# Substitutions in a minibinder against 4a-hydroxytetrahydrobiopterin dehydratase

The target was 4a-hydroxytetrahydrobiopterin dehydratase, an enzyme that helps recycle the cofactor tetrahydrobiopterin. Its binding site comprised a helix, a neighboring strand and nearby loops, and the binder was an 80-residue miniprotein. All structures and outcomes here were computed, with a score for the modelled interface standing in for any laboratory measurement.

Target sequence: MALDAADAAIAALAGWSRQDEKWMQGSYRFSTFPAAIAFVDRVAEIAEAMNHHPFIAIDYKKVTLRLTTWHAGGLTELDLESARRYNEIYETSIPARG

Starting binder: MRFTIIFTPKNPGEPPVPVTITLPDDDDDDDDDDIALAAAAAERIVAHLKKAGYRRAIVGGEVYDISKPIDFEEAFRRAR

A model of the two together, with the target as the first chain:
């Protein structure tokens, strides 16, 4: 995927940014560590269903996900769709979203 | 404190999947509390990746068969 196209698509993904020519990264903050882990549980379910697994970094109450498509050598629509689904999970898992 | 688990590829030629858990070093808890929290998270993550077909994980350079129960508290202590 061309980097211009990736940047345009990522701009629509709250909390996500392109890290380099191959990787994108998103971060999610929670009020408690158990809530962060519960989110990771949901992320793992999506990754299994898509057979596309992000790098997962859990920094206490913050979860950072890094995405690339290894066999493509960079970002693809699969990474973008993954990030969209992770954002959807996050939006539904925040008790005080209102 | 940082805890890293690397899930080895389920098929040859596929990339590994690293998972990193970092807990605050400046809290008033000792290392055992951080290790227990990281181990609990690791157990939940392993359950999901096992369903995805992963069979082995590396902690501190040691290889673990995730189809068997893993004492992550001990694994993380040894990786220190």
């Amino acid at each position: 995927m061309a980097l211009d196209a990736a940047d345009a698509a990522i701009a629509a993904l709250a909390g996500w940014s392109r890290q380099d020519e191959k990787w994108m990264q998103g971060s999610y903050r929670f009020s408690t560590f158990p809530a962060a882990i519960a989110f990771v549980d949901r992320v793992a379910e999506i990754a299994e269903a898509m057979n596309h697994h992000p790098f997962i970094a859990i920094d206490y109450k913050k979860v950072t996900l890094r995405l690339t498509t290894w066999h493509a050598g960079g970002l693809t629509e699969l990474d973008l769709e993954s990030a969209r689904r992770y954002n959807e999970i996050y939006e539904t898992s925040i008790p005080a979203r209102g | 404190m940082r805890f890293t688990i690397i899930f080895t590829p389920k098929n040859p030629g596929e990339p590994p999947v690293p998972v990193t858990i970092t807990l605050p070093d400046d809290d008033d808890d000792d290392d055992d509390d951080d290790i227990a929290l990281a181990a609990a998270a690791a157990e939940r993550i392993v359950a999901h990746l096992k369903k995805a077909g992963y069979r082995r994980a590396i902690v501190g350079g040691e290889v673990y068969d995730i189809s068997k129960p893993i004492d992550f508290e001990e694994a993380f202590r040894r990786a220190r």

In the starting model, the binder's second strand paired with the target's through backbone hydrogen bonds to I56, I58 and Y60. The binder's first helix lay against the target helix running from F33 to E48. Each step tested a substitution on the baseline, the best design so far.

## Step 1: L49->M

Binder L49, in the first helix, had no steady contact with the target. Replacing it with methionine made no appreciable difference in silico.

M49 found no lasting partner either, and binder A52 lost touch with target E48. One hydrophobic side chain apparently served as well as another here. L49 stayed.

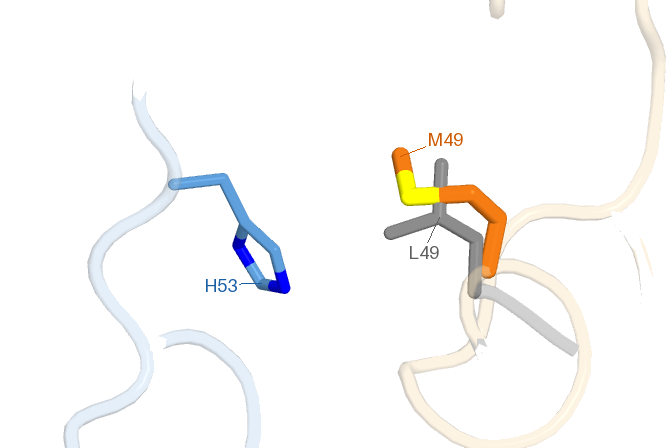
L49->M is shown near target H53, with the old side chain gray, the new one orange and target residues blue. Only one of the repeated predictions is pictured each time, with dashes for its possible hydrogen bonds; the description keeps to bonds found in a majority of the models.

## Step 2: K51->R

Binder K51, near the end of that helix, also lacked a steady partner. The arginine variant was level with the baseline by the score.

R51 formed a salt bridge with target E48, but that brought no clear gain in this design, and the lysine was retained.

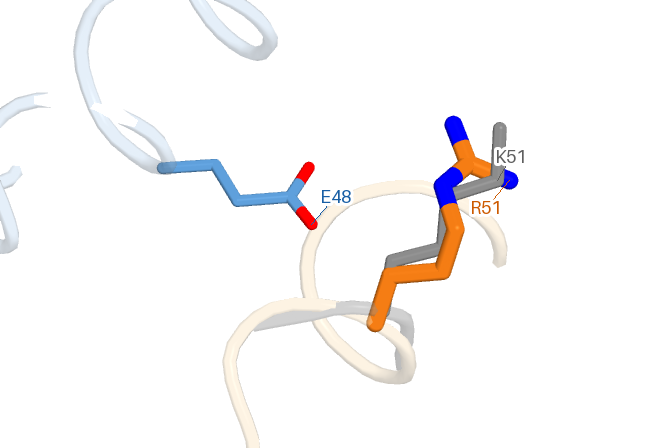
K51->R is shown with target E48.

## Step 3: I21->V

On the binder's pairing strand, I21 rested against target I58. Shortening it to valine produced a tie in silico.

V21 touched both I58 and target F33. Both side chains are hydrophobic, beta-branched and suited to strands, which probably made them interchangeable. The baseline stood.

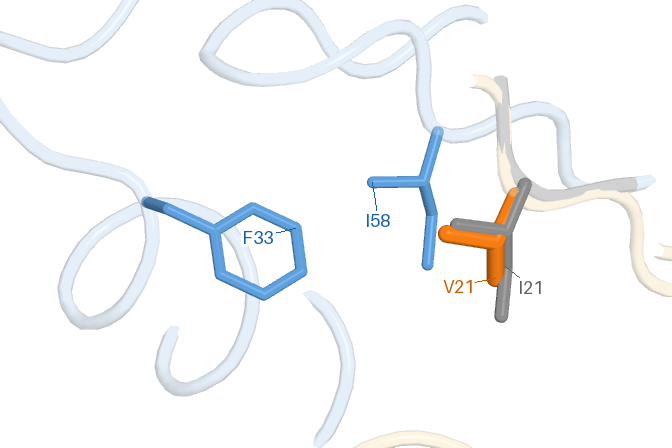
I21->V is shown with target F33 and I58.

## Step 4: H48->R

Binder H48 hydrogen-bonded to target D41 and lay against D41, A44 and E45, helix to helix. By the score, arginine was neither superior nor inferior.

R48 made salt bridges with D41 and E45 and still touched A44, while binder T22 lost contact with target D59. Exposed charges pair at the cost of shedding water, which may have cancelled the benefit. H48 remained.

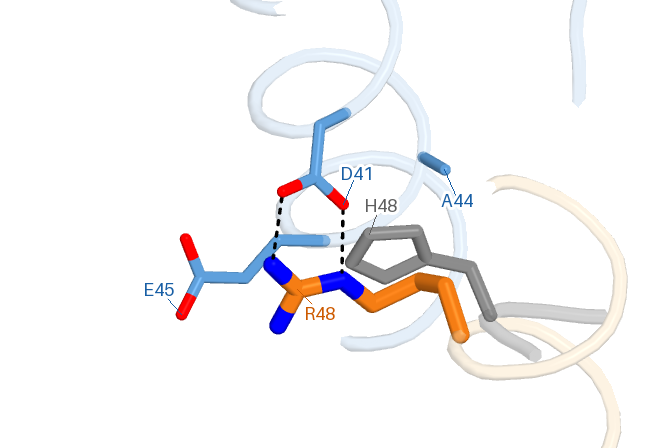
H48->R is shown with target D41, A44 and E45.

## Step 5: T22->S

Binder T22 joined the strands through backbone hydrogen bonds to target I58 and Y60, and also touched D59. Serine performed comparably in silico and was not adopted.

S22 kept the backbone bonds but lost the D59 contact, suggesting that the main chain did the important work. Elsewhere, the backbone of binder G13 hydrogen-bonded to target W70, and binder K51 met target E48.

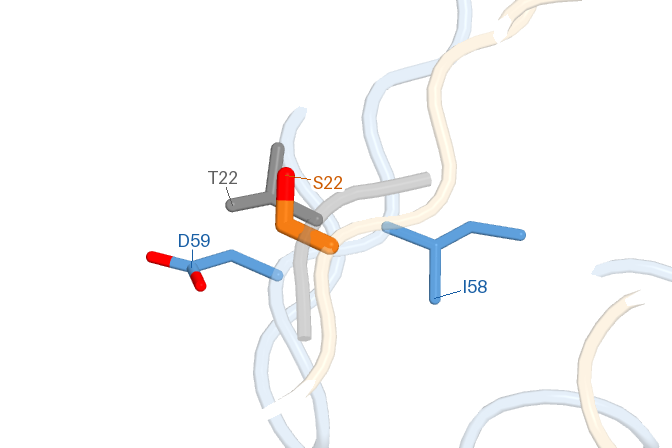
T22->S is shown with target I58 and D59.

## Step 6: L37->N

Binder L37, in the first helix, leaned on the ring of target F33. Changing it to asparagine left the score essentially unmoved.

The polar N37 only grazed F33, so the leucine's contact seemed to contribute little. The baseline kept L37.

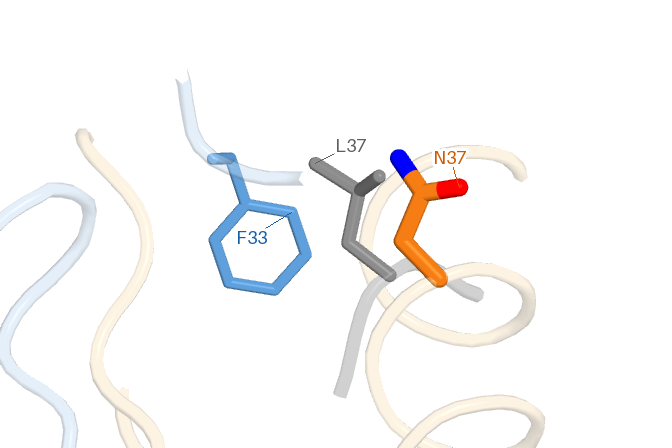
L37->N is shown with target F33.

## Step 7: T22->N

Binder T22, with its backbone bonds to target I58 and Y60 and its contact with D59, was next changed to asparagine. The variant matched the baseline in silico.

N22 preserved all those interactions and added a hydrogen bond to D59. As with serine, the unchanged backbone pairing seemed to matter more than the side chain. Threonine stayed.

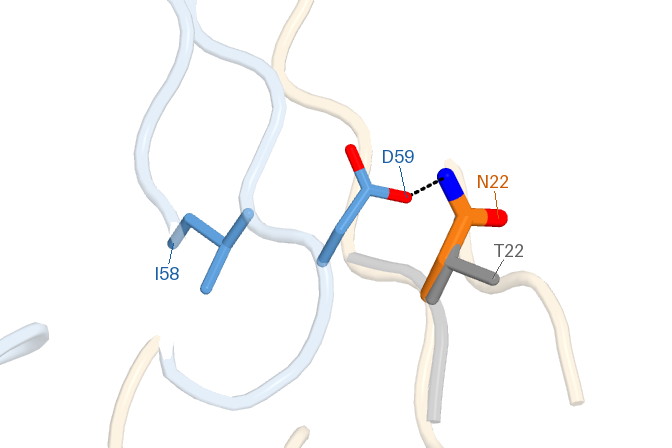
T22->N is shown with target I58 and D59.

## Step 8: P24->L

Binder P24, in the loop just past the pairing strand, sat against target Y60. Leucine was inferior by the score and was discarded.

The complex could not be modelled with confidence, so no new contacts could be assigned. Proline restricts the backbone and stacks well on aromatic rings, and either property may have been missed.

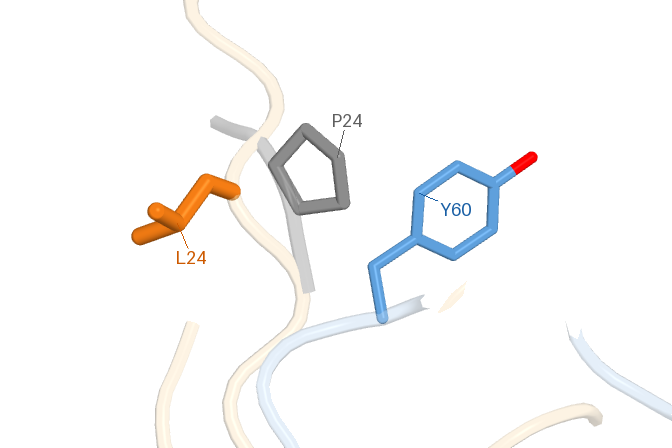
P24->L is shown with target Y60.

## Step 9: P18->L

Within the pairing strand, binder P18 touched target F55 and shared a backbone hydrogen bond with I56. The leucine variant outperformed the baseline in silico by a wide margin and replaced it.

L18 kept the same partners. Binder P16 gained contact with target W70, and binder K51 took over from A52 against target E48. Leucine may have covered F55 more fully while relieving proline's constraint on the strand, though the contacts alone did not explain so large a gain.

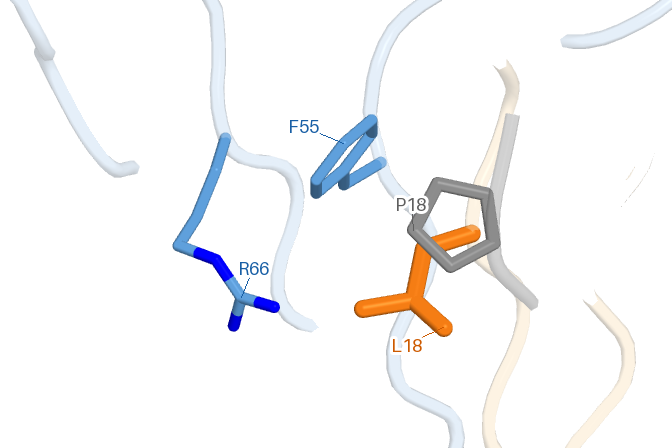
P18->L is shown with target F55 and R66.

## Step 10: V17->N

Binder V17, on the same strand, nestled against target H53. With asparagine there, the design underperformed in silico, so valine was kept.

N17 hydrogen-bonded to the backbone of target P54 in place of the H53 contact. Binder L49, which touched H53 in this baseline, also lost it, and binder P16 left target W70. A polar group probably disrupted the nonpolar cover around the histidine ring.

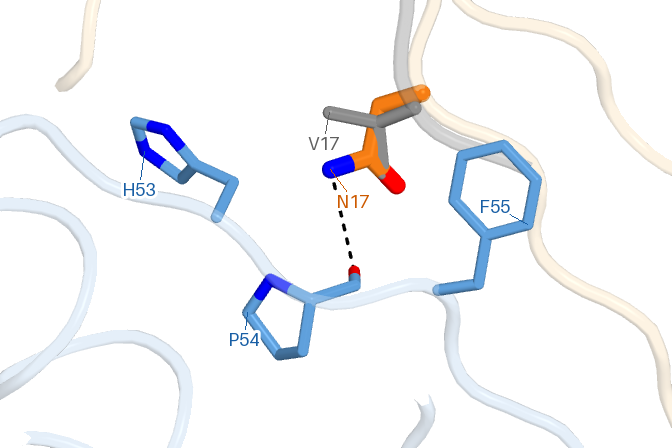
V17->N is shown with target H53, P54 and F55.

## Step 11: L18->V

Binder L18 lay on target F55 and was backbone-bonded to I56. Valine proved inferior by the score, leaving leucine in place.

V18 retained both interactions, but binder P16 lost target W70. Valine favors strands, so simply removing proline was unlikely to be the whole explanation for step 9. Leucine's longer reach may have set this segment better against the target than either shorter residue.

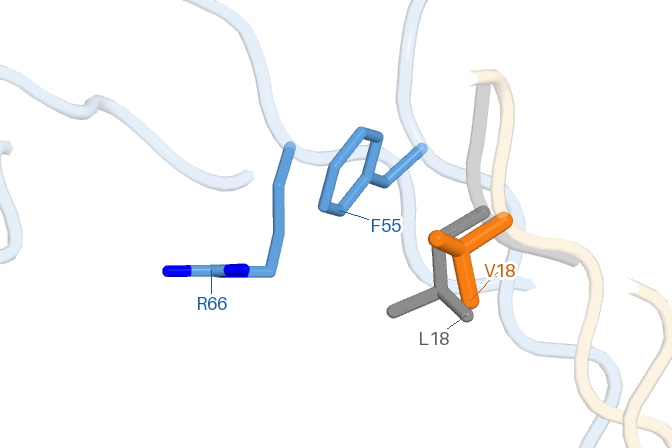
L18->V is shown with target F55 and R66.

## Step 12: K51->R

In the baseline carrying L18, binder K51 touched target E48. Arginine was superior by the score, and this design became the baseline.

R51 kept the contact and added a salt bridge to E48, to which binder H48 now also hydrogen-bonded. The same substitution had been neutral in step 2. With L18 present, the helix end may have been better placed to use arginine's broad charged group.

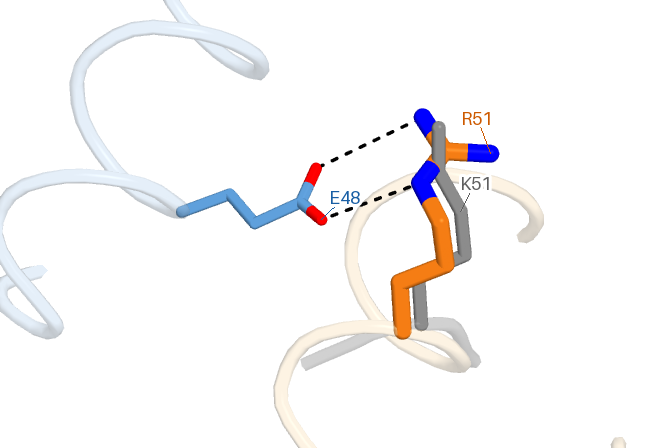
K51->R is shown with target E48.

## Step 13: I45->W

Binder I45 pointed from the first helix toward target V40. Tryptophan outperformed it in silico and was carried forward alongside L18 and R51.

W45 touched target I37, V40 and I58 and hydrogen-bonded to D41. Its large ring likely filled the hydrophobic space between the target's helix and strand while offering an NH to the acid.

The surroundings shifted too. Binder V19, D34 and L37 gained contacts with target I56, F33 and P34, respectively, while binder T22, L23 and R44 lost theirs with target D59, Y60 and I37.

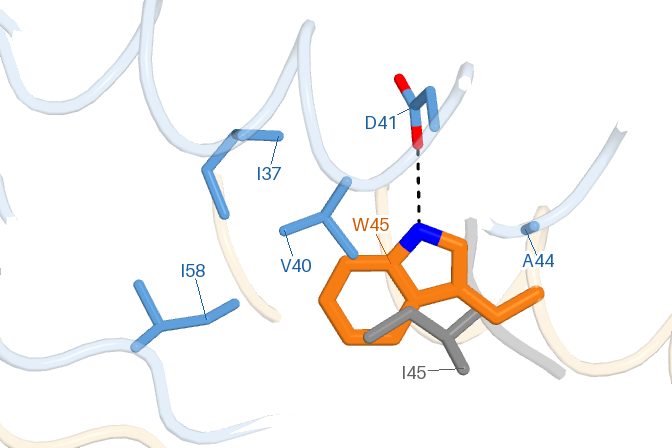
I45->W is shown with target I37, V40, D41, A44 and I58.

## Step 14: L37->E

Binder L37 now touched target F33, P34 and I37. Glutamate gave much the same result by the score and was not taken up.

E37 still reached F33 and P34 but lost I37. Together with the earlier asparagine, this suggested a forgiving position at the rim of the interface.

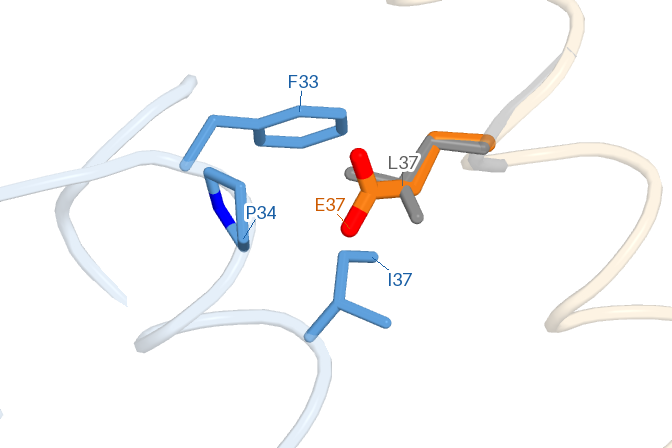
L37->E is shown with target F33, P34 and I37.

## Step 15: V17->N

Binder V17 still rested on target H53 when asparagine was tried with R51 and W45 present. The variant underperformed in silico and was dropped.

N17 merely brushed target H53, P54 and F55. Losing out in both backgrounds suggested that valine's nonpolar shape and preference for strands mattered here.

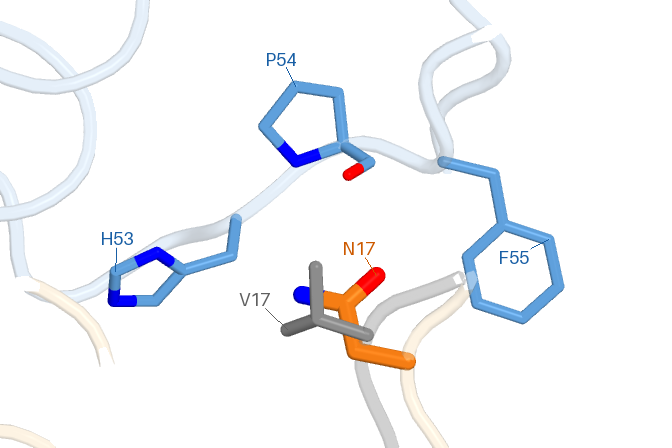
V17->N is shown with target H53, P54 and F55.

## Step 16: L49->M

Binder L49 lay against target H53 in this baseline. Methionine was on a par with it in silico, so leucine remained.

M49 held the H53 contact. Binder K10 gained a hydrogen bond to target N51 and binder L23 regained target Y60, while binder H48 no longer pressed against target E48. These shifts apparently balanced out or mattered little.

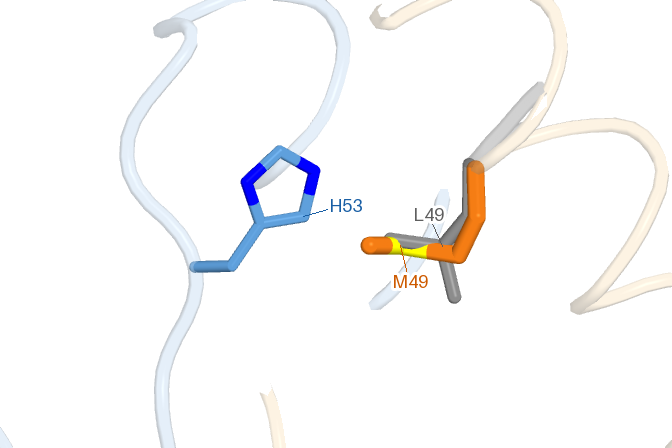
L49->M is shown with target H53.

## The final design

The best design carried P18->L/I45->W/K51->R. It was far superior to the starting binder by the score, and its interface was predicted with confidence.

Final binder: MRFTIIFTPKNPGEPPVLVTITLPDDDDDDDDDDIALAAAAAERWVAHLKRAGYRRAIVGGEVYDISKPIDFEEAFRRAR

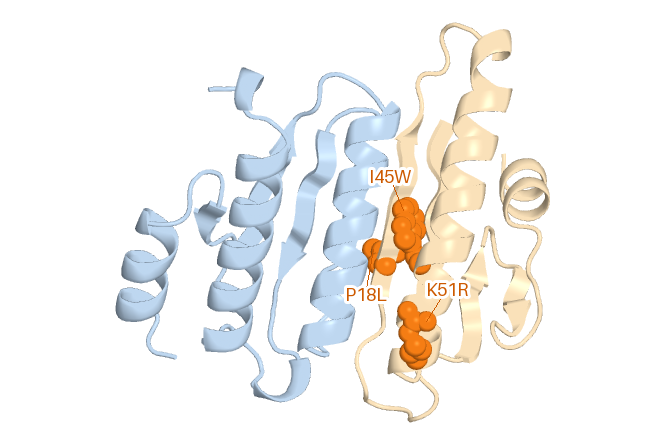
The whole final complex is shown with the target pale blue, the binder pale orange and the side chains that differ from the start as orange spheres.

## What this target wants from a binder

The predictions favored a strand paired with target I56, I58 and Y60 through the backbone of binder positions 18, 20 and 22. Along it, they preferred leucine at 18 against target F55 and valine at 17 against target H53, with proline at 24 beside target Y60.

On the binder helix, they favored tryptophan at 45, spanning target I37, V40 and I58 and hydrogen-bonding to D41. Arginine at 51, paired with target E48, helped once L18 was present. Binder positions 21, 22, 37, 48 and 49 tolerated the alternatives tried without benefiting.

The models argued against asparagine at 17, proline or valine at 18, and leucine at 24. They also cautioned against trusting an added salt bridge or hydrogen bond by itself, since several appeared without any predicted improvement.